Q: The target is a mechanosensitive ion channel protein from Ectobacillus, possibly just one domain: MRFATERDVDNLIAFLGQADIDGKSIREIYGQFMVVEDENGTITGTIGYEKAGNLGLLRSLVLKSGVDQAQLLYLMQSFFFYLEKQAVEKLYLVTDKKQSVPLFHAFGFEAVEKSDVPHAVNELQHFKRSIERPGSFILCGKTRL

The starting antibody Fv is: VH: EVQLVESGGGLVQPGGSLRLSCAASGFTIRNFFMSWVRQAPGKGLEWVSVITFRGSTNYADSVKGRFTISRHNSKNTLYLQMNSLRAEDTAVYYCARPQNDYDVWGQGTTVTVSS VL: DIVMTQSPSFLSASVGDRVTITCRASQGSPFNSLAWYQQKPGKAPKLLIYAVSKLHSGVPSRFSGSGSGTEFTLTISSLQPEDFATYYCQQTTLGFILTFGQGTKLEIK

Folding the sequences together gives this model.
């Protein structure tokens, strides 16, 4: 697994589109995305974020069906390590997919109320769009153990 | 050499408590998901608990509220605190790092819950 | 809850036979995590196959795995004396819960 480069942008946008994720901003922030590839170099998973000072907002954790468990674990370890190096102390996410909660809990995320979300995260366009979805909720995790 | 060694099993009365230990060598347990898996006599394998590299825990419904998984990172040791033990908790308890080609199991420690 | 059901539960075969054990999951896992374990009496389980079809280091090539979705197969192409054991399929959930099949006991005919 590796960080996305400019060569990956079109493929990353296409991959995210399969999950109904708007890819317009990817051309500006692709360097903040990590990708998982199969043996043919095809993207099978991704994780990215937006930075807001010492806070982050998770962008686009997407896994193709059949992603290797070890690849996912290594991806998440690498991503948290990278966020610590970027001085990101907490990572927020918004999801309307209740079936993903066990995965996020396993990585140390817990539910938070909208009123407890810092202003810097509330102002991010991705956050604003995400919380408009019916049934959405917010999780937060620390990047450092 | 990667190795897991369980200890702390024994005979205990129903309602009693026991703490299992799993000493790891050849790797750092805080970097992995670590699990307890048990096997009752003549029965199949049953997952008991997991602790993630982020410190989150999860438990099988049959042990939730009675068992606590934990680790001591500087001792590189995984623990299972078992309280309010029942006859159906009688099993060989395995400590495992069940992560694909990194799969490692201990040899197990036997817990017998009997009057 | 994911329920893993193995078929058959018991199998009698001779050295040199080709053996197939199947595993059905009540639902699939996004991790492509289907594994096969071998267990001999008094011993810990030993991983044979991970990620549906990948051979664990040191496992003989006569073992192979296949399948997708909810249907999976372990094949032993030519049984050896040391292959008589109990076999378990295993899948990992999003919450990293391990689920095991009930086991298949393979005995000498």
């Amino acid at each position: 697994m590796r960080f996305a480069t400019e060569r990956d942008v079109d493929n990353l946008i296409a991959f995210l589109g399969q999950a109904d994720i708007d890819g317009k901003s990817i051309r500006e922030i692709y360097g903040q995305f990590m990708v998982v590839e199969d043996e043919n170099g095809t993207i099978t998973g991704t994780i990215g974020y937006e930075k807001a000072g010492n806070l982050g907002l998770l962008r686009s954790l997407v896994l193709k069906s059949g992603v290797d468990q070890a690849q996912l674990l290594y991806l998440m370890q690498s991503f948290f390590f990278y966020l610590e190096k970027q001085a990101v102390e907490k990572l927020y996410l918004v999801t309307d997919k209740k079936q993903s909660v066990p995965l996020f809990h396993a990585f140390g995320f817990e539910a938070v109320e909208k009123s407890d979300v810092p202003h810097a995260v509330n102002e991010l366009q991705h956050f604003k769009r995400s919380i408009e979805r019916p049934g959405s909720f917010i999780l937060c995790g620390k990047t450092r153990l | 050499e990667v190795q897991l060694v369980e200890s702390g099993g024994g005979l205990v009365q129903p309602g009693g408590s026991l703490r299992l230990s799993c000493a790891a060598s050849g790797f750092t347990i805080r970097n992995f998901f670590m699990s307890w898996v048990r096997q009752a006599p003549g029965k199949g394998l049953e997952w008991v608990s997991v602790i993630t590299f982020r410190g989150s825990t999860n438990y099988a419904d049959s042990v939730k509220g009675r068992f606590t998984i934990s680790r001591h990172n500087s001792k590189n040791t995984l623990y299972l605190q078992m309280n309010s033990l029942r006859a159906e908790d009688t099993a060989v308890y395995y400590c495992a790092r069940p992560q694909n080609d990194y799969d490692v199991w201990g040899q197990g420690t036997t817990v017998t819950v009997s009057s | 809850d994911i329920v893993m059901t193995q078929s058959p539960s018991f199998l009698s075969a001779s050295v040199g036979d080709r053996v197939t054990i199947t595993c059905r999951a009540s639902q699939g896992s996004p991790f492509n995590s289907l594994a096969w374990y071998q267990q001999k009496p008094g011993k810990a389980p030993k991983l044979l196959i991970y990620a549906v079809s990948k051979l664990h280091s040191g496992v003989p090539s006569r073992f192979s795995g296949s399948g997708s979705g909810t249907e999976f197969t372990l094949t032993i192409s030519s049984l050896q004396p040391e292959d008589f054991a109990t076999y378990y399929c295993q899948q990992t959930t999003l919450g990293f819960i391990l689920t095991f099949g009930q086991g298949t006991k393979l005995e000498i005919k």

How does it sit on the target?

A: All structures and binding effects here are model predictions, so experiments might show something different. H: and L: mark the antibody's heavy and light chains, each numbered sequentially; unprefixed residues are the target's.

The antibody mainly covers helices. H:F53 rests on M76, Q77 and F107, while H:R54 reaches toward the target's C-terminus. L:F96 lies across Q69, L73, L103, A106 and F107. L:T92 hydrogen-bonds to Q69, and L:K54 forms a salt bridge with D68.

Q: Does H:R54→T + L:F31→I + L:G95→L reduce binding? H:R54 lies against F80, F107 and L145 and hydrogen-bonds to the K142 and T143 backbone. L:F31 contacts Q69, L72 and L103, and L:G95 grazes P102 and L103.

A: Yes, predicted binding falls sharply. No reliable pose emerges, so the new contacts are unknown. Losing arginine's reach may matter, but no single mutation can be blamed.

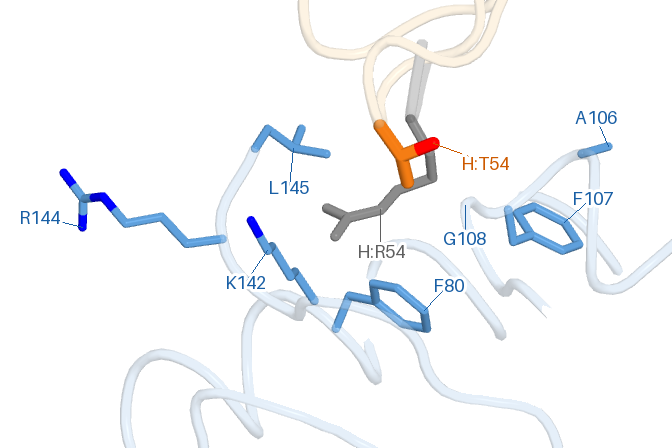
H:R54→T near F80, F107, K142 and L145, with the old side chain gray, the new one orange and target residues blue. The close-ups each come from a single predicted structure, whose polar contacts are dashed; the text counts only contacts that most of the models share.

Q: Say what H:F53→V does to the interaction. This CDR-H2 ring meets M76, Q77 and F107.

A: It loosens the predicted interaction greatly, leaving no dependable pose. Valine is probably too short to cover this largely hydrophobic patch.

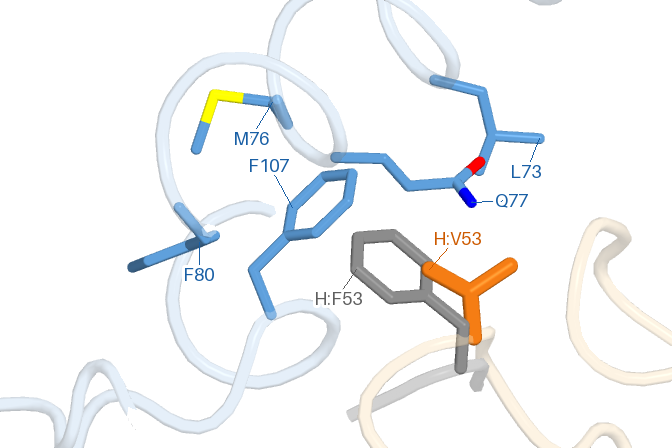
H:F53→V with L73, M76, Q77, F80 and F107.

Q: Framework residue L:Y50 only brushes D68. Describe how the L:Y50→R mutant binds compared with the starting design.

A: It is predicted to bind more tightly and becomes the working design. Arginine forms a salt bridge with D68, which plausibly outweighs the loss of H:N100's hydrogen bond to that aspartate.

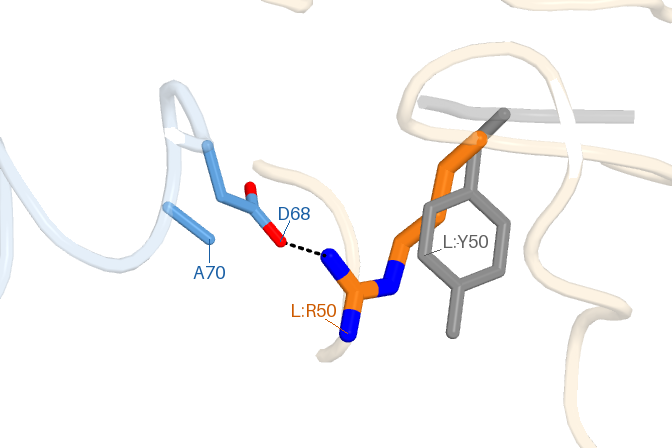
L:Y50→R with D68 and A70.

Q: Does L:S33→R reduce binding? This CDR-L1 serine lightly touches Q69.

A: Yes, predicted binding drops steeply. Arginine presses against Q69, but L:T92's hydrogen bond to Q69, L:K54's bridge to D68 and L:N32's contact with G66 all disappear. Its bulk seems to unsettle its neighbours.

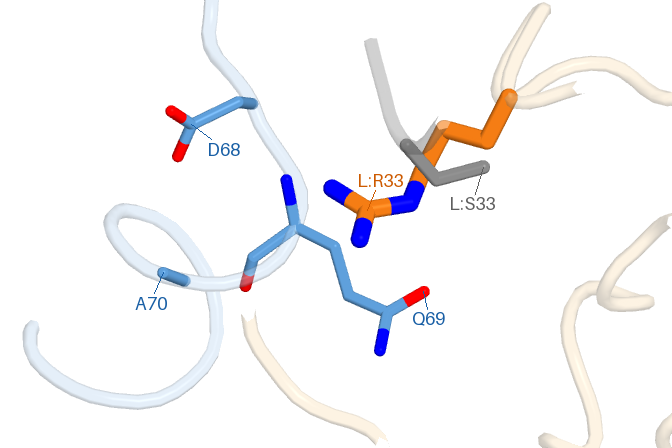
L:S33→R with D68, Q69 and A70.

Q: Say what H:N31→Q does in CDR-H1, where the asparagine has a backbone hydrogen bond to Q77.

A: Nothing notable; the modelled interaction holds, and the working design keeps asparagine. The bond persists, presumably because a backbone bond depends little on side-chain length.

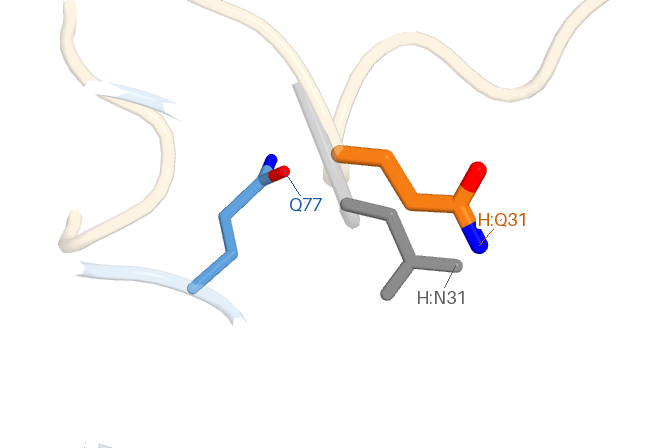
H:N31→Q with Q77.

Q: Describe how the L:F96→L mutant compares with the working design. This CDR-L3 ring spans Q69, L73, L103, A106 and F107.

A: It is predicted to bind far more weakly. Leucine retains only A106, and L:T92 loses its bond to Q69. New contacts from H:R54, L:A51 and L:L94 apparently cannot replace the broad aromatic surface.

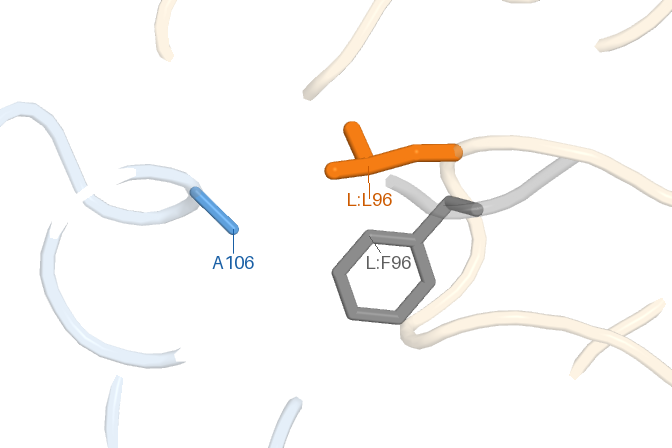
L:F96→L with A106, the old binder overlaid on the new pose.

Q: Does H:Y102→V reduce binding? This CDR-H3 tyrosine has no stable target contact.

A: Yes, it reduces predicted binding. Valine makes no stable contact either. H:Q99 and H:N100 gain hydrogen bonds, while the L:K54 bridge and L:T92 bond vanish. Direct contacts don't explain this; tyrosine may support the loop's shape.

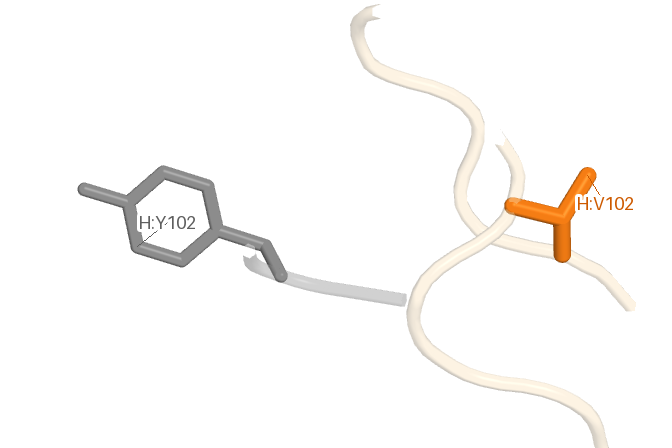
H:Y102→V, the old binder overlaid on the new pose, with no target residue near enough to draw.

Q: Say what L:T92→L does. This CDR-L3 threonine both rests against Q69 and hydrogen-bonds to it.

A: It greatly loosens the computed interaction. Leucine still touches Q69 but lacks the bonding hydroxyl, and L:K54's bridge to D68 also goes. A small polar residue probably fits better here.

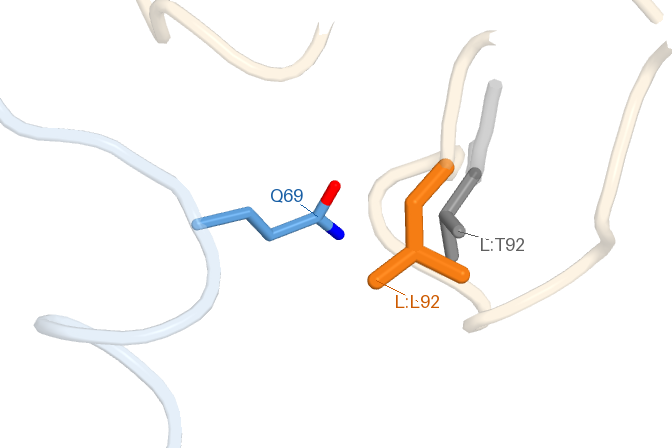
L:T92→L with Q69.

Q: H:Q99, in CDR-H3, leans on L73. Describe how the H:Q99→L mutant binds compared with the working design.

A: It is expected to bind more tightly, and the mutation joins L:Y50→R in the working design. Leucine contacts both Q69 and L73. L:R50 and L:K54 lose their bridges to D68, suggesting that nonpolar packing on this helix can outweigh those charge pairs.

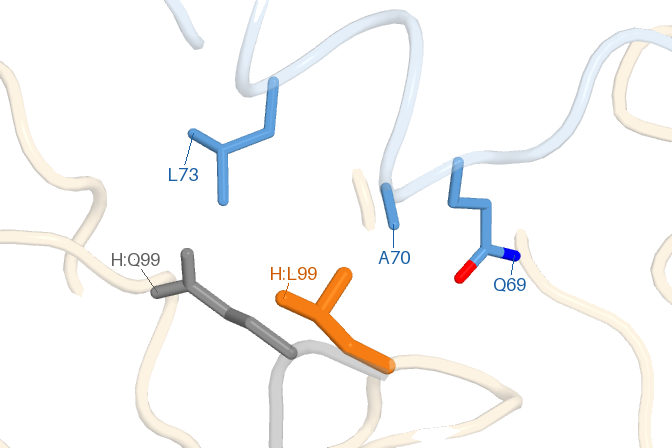
H:Q99→L with Q69, A70 and L73.

Q: Does L:F96→W reduce binding? The phenylalanine now sits against A106 and F107.

A: Yes, predicted binding falls heavily. The pose shifts and tryptophan finds no lasting contact. H:F33 leaves F107 and H:T52 leaves A106, although L:R50 regains D68 and L:L94 engages Q69. The larger ring probably doesn't fit these surroundings.

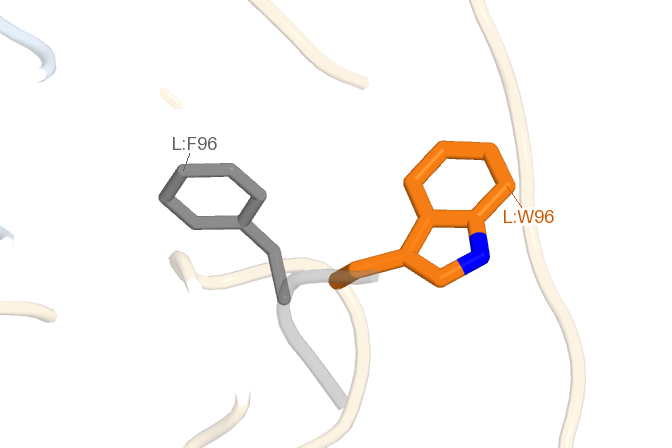
L:F96→W, the old binder overlaid on the new pose, with no target residue near enough to draw.

Q: Say what L:G95→K does. This CDR-L3 glycine skims P102, L103 and A106.

A: The modelled interaction becomes much looser, even though lysine contacts P102 and L:R50 bridges to D68 again. A long charged side chain may suit this nonpolar patch poorly, or the loop may need glycine's flexibility.

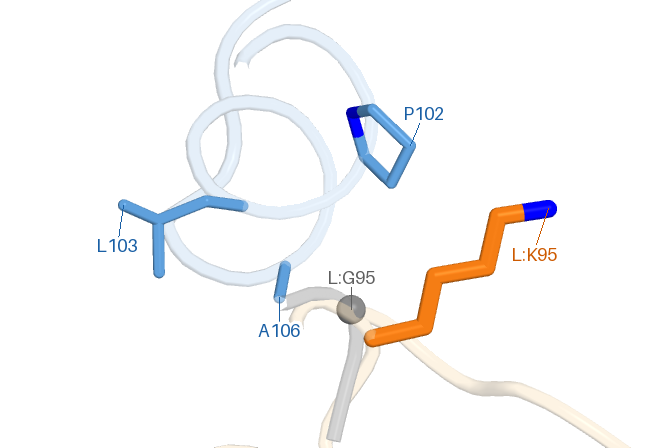
L:G95→K with P102, L103 and A106.

Q: Describe how the L:P30→K mutant compares with the working design. This CDR-L1 proline just reaches G66 and V67.

A: It is predicted to bind about equally and isn't kept. Lysine has no settled contact, though H:Y102 now meets L73 and L:T93 gains a backbone hydrogen bond to Q69. The position looks peripheral.

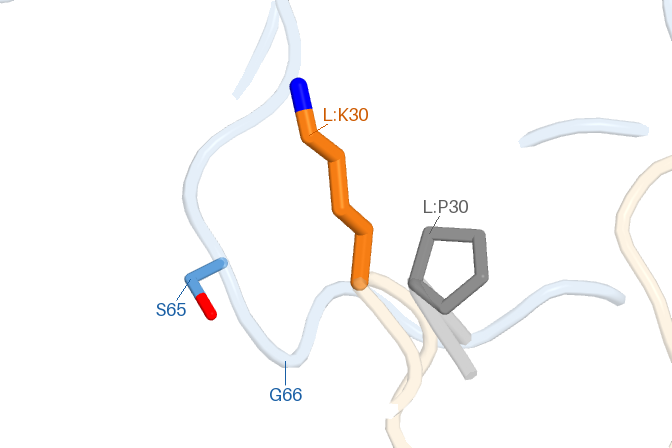
L:P30→K with S65 and G66.

Q: Does H:F53→L reduce binding? The ring now covers L73, M76, Q77, F80 and F107.

A: Yes, it reduces predicted binding. Leucine keeps L73 and Q77 but loses M76, F80 and F107. Like valine, it is hydrophobic but probably too small to span the patch.

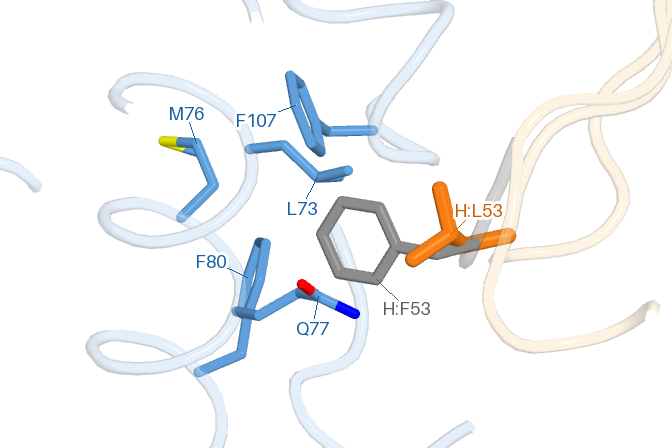
H:F53→L with L73, M76, Q77, F80 and F107.

Q: Say what H:F33→Y + L:F31→L + L:R50→H does. H:F33 in CDR-H1 contacts L73 and F107, L:F31 in CDR-L1 contacts Q69 and L72, and L:R50 currently has no stable target partner.

A: It tightens the predicted interaction, and all three mutations enter the working design. H:Y33 only grazes Q69 and L73, L:L31 keeps Q69 and L72, and L:H50 has no lasting contact. H:N100 gains a hydrogen bond to Q69, which may help, but no mutation can be credited alone.

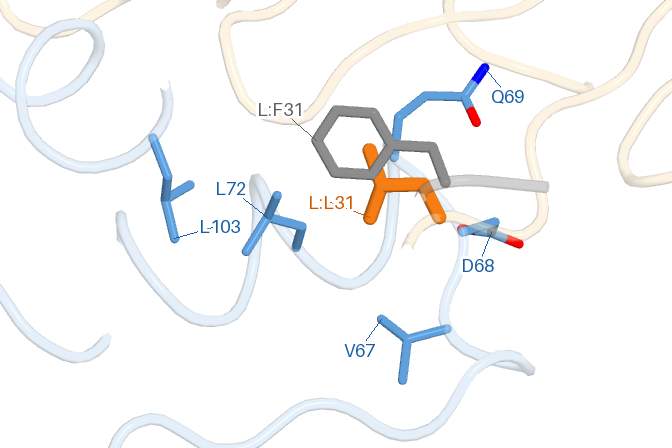
L:F31→L with V67, D68, Q69, L72 and L103.

Q: Describe how the L:F96→W mutant binds compared with this working design, where the phenylalanine touches L72, A106 and F107.

A: Its computed binding is about the same, and phenylalanine stays. Tryptophan settles against Q69 instead, and H:Y102 picks up Y74. Since this mutation is so damaging in the earlier background, the intervening changes may help accommodate the larger ring.

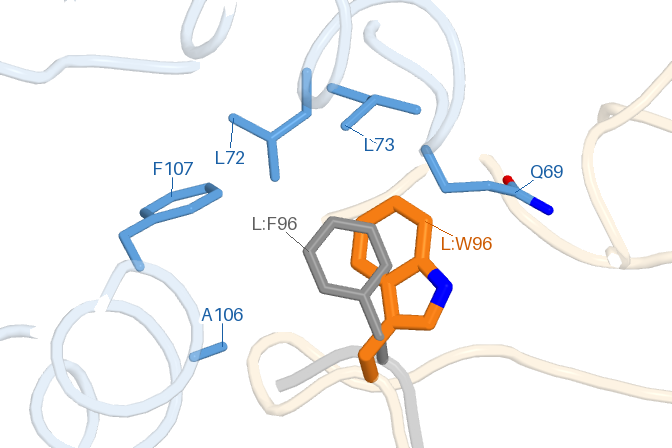
L:F96→W with Q69, L72, L73, A106 and F107.

Q: Which design comes out best overall?

A: The one carrying H:F33→Y + H:Q99→L + L:F31→L + L:Y50→H relative to the start. It is predicted to bind far better than the starting design, with moderate confidence in its interface.

Its sequence is: VH: EVQLVESGGGLVQPGGSLRLSCAASGFTIRNFYMSWVRQAPGKGLEWVSVITFRGSTNYADSVKGRFTISRHNSKNTLYLQMNSLRAEDTAVYYCARPLNDYDVWGQGTTVTVSS VL: DIVMTQSPSFLSASVGDRVTITCRASQGSPLNSLAWYQQKPGKAPKLLIHAVSKLHSGVPSRFSGSGSGTEFTLTISSLQPEDFATYYCQQTTLGFILTFGQGTKLEIK

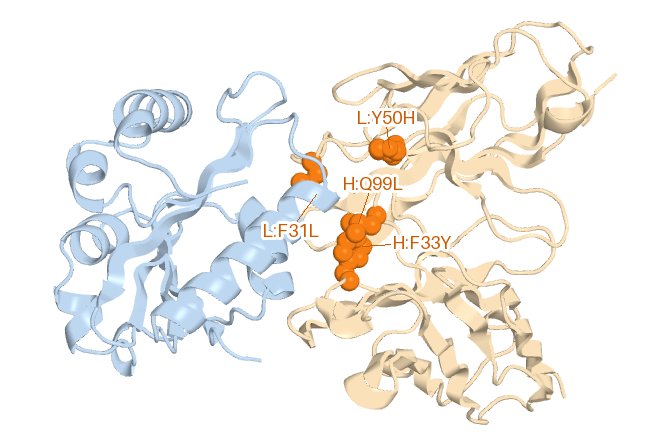
The whole final complex, with the target pale blue, the binder pale orange and side chains that differ from the start as orange spheres.

Q: What does this target want from a binder?

A: The predictions favor broad nonpolar coverage of its helices: phenylalanine at H:53 over L73, M76, F80 and F107, leucine at H:99 against Q69, A70 and L73, and an aromatic ring at L:96, most dependably phenylalanine. Leucines at L:31 and L:94 extend the coverage to L72 and L103.

Hydrogen bonds surround this core. H:T52, H:R54 and H:S56 engage the target's backbone, and H:N100 engages D68 and Q69, though none is tested alone. Salt bridges to D68 appear helpful in one setting but dispensable in another.

The predictions also favor small residues at L:S33, L:T92 and L:G95. They argue against adding bulk there, or replacing the rings of H:F53, H:Y102 and L:F96 with smaller aliphatic side chains.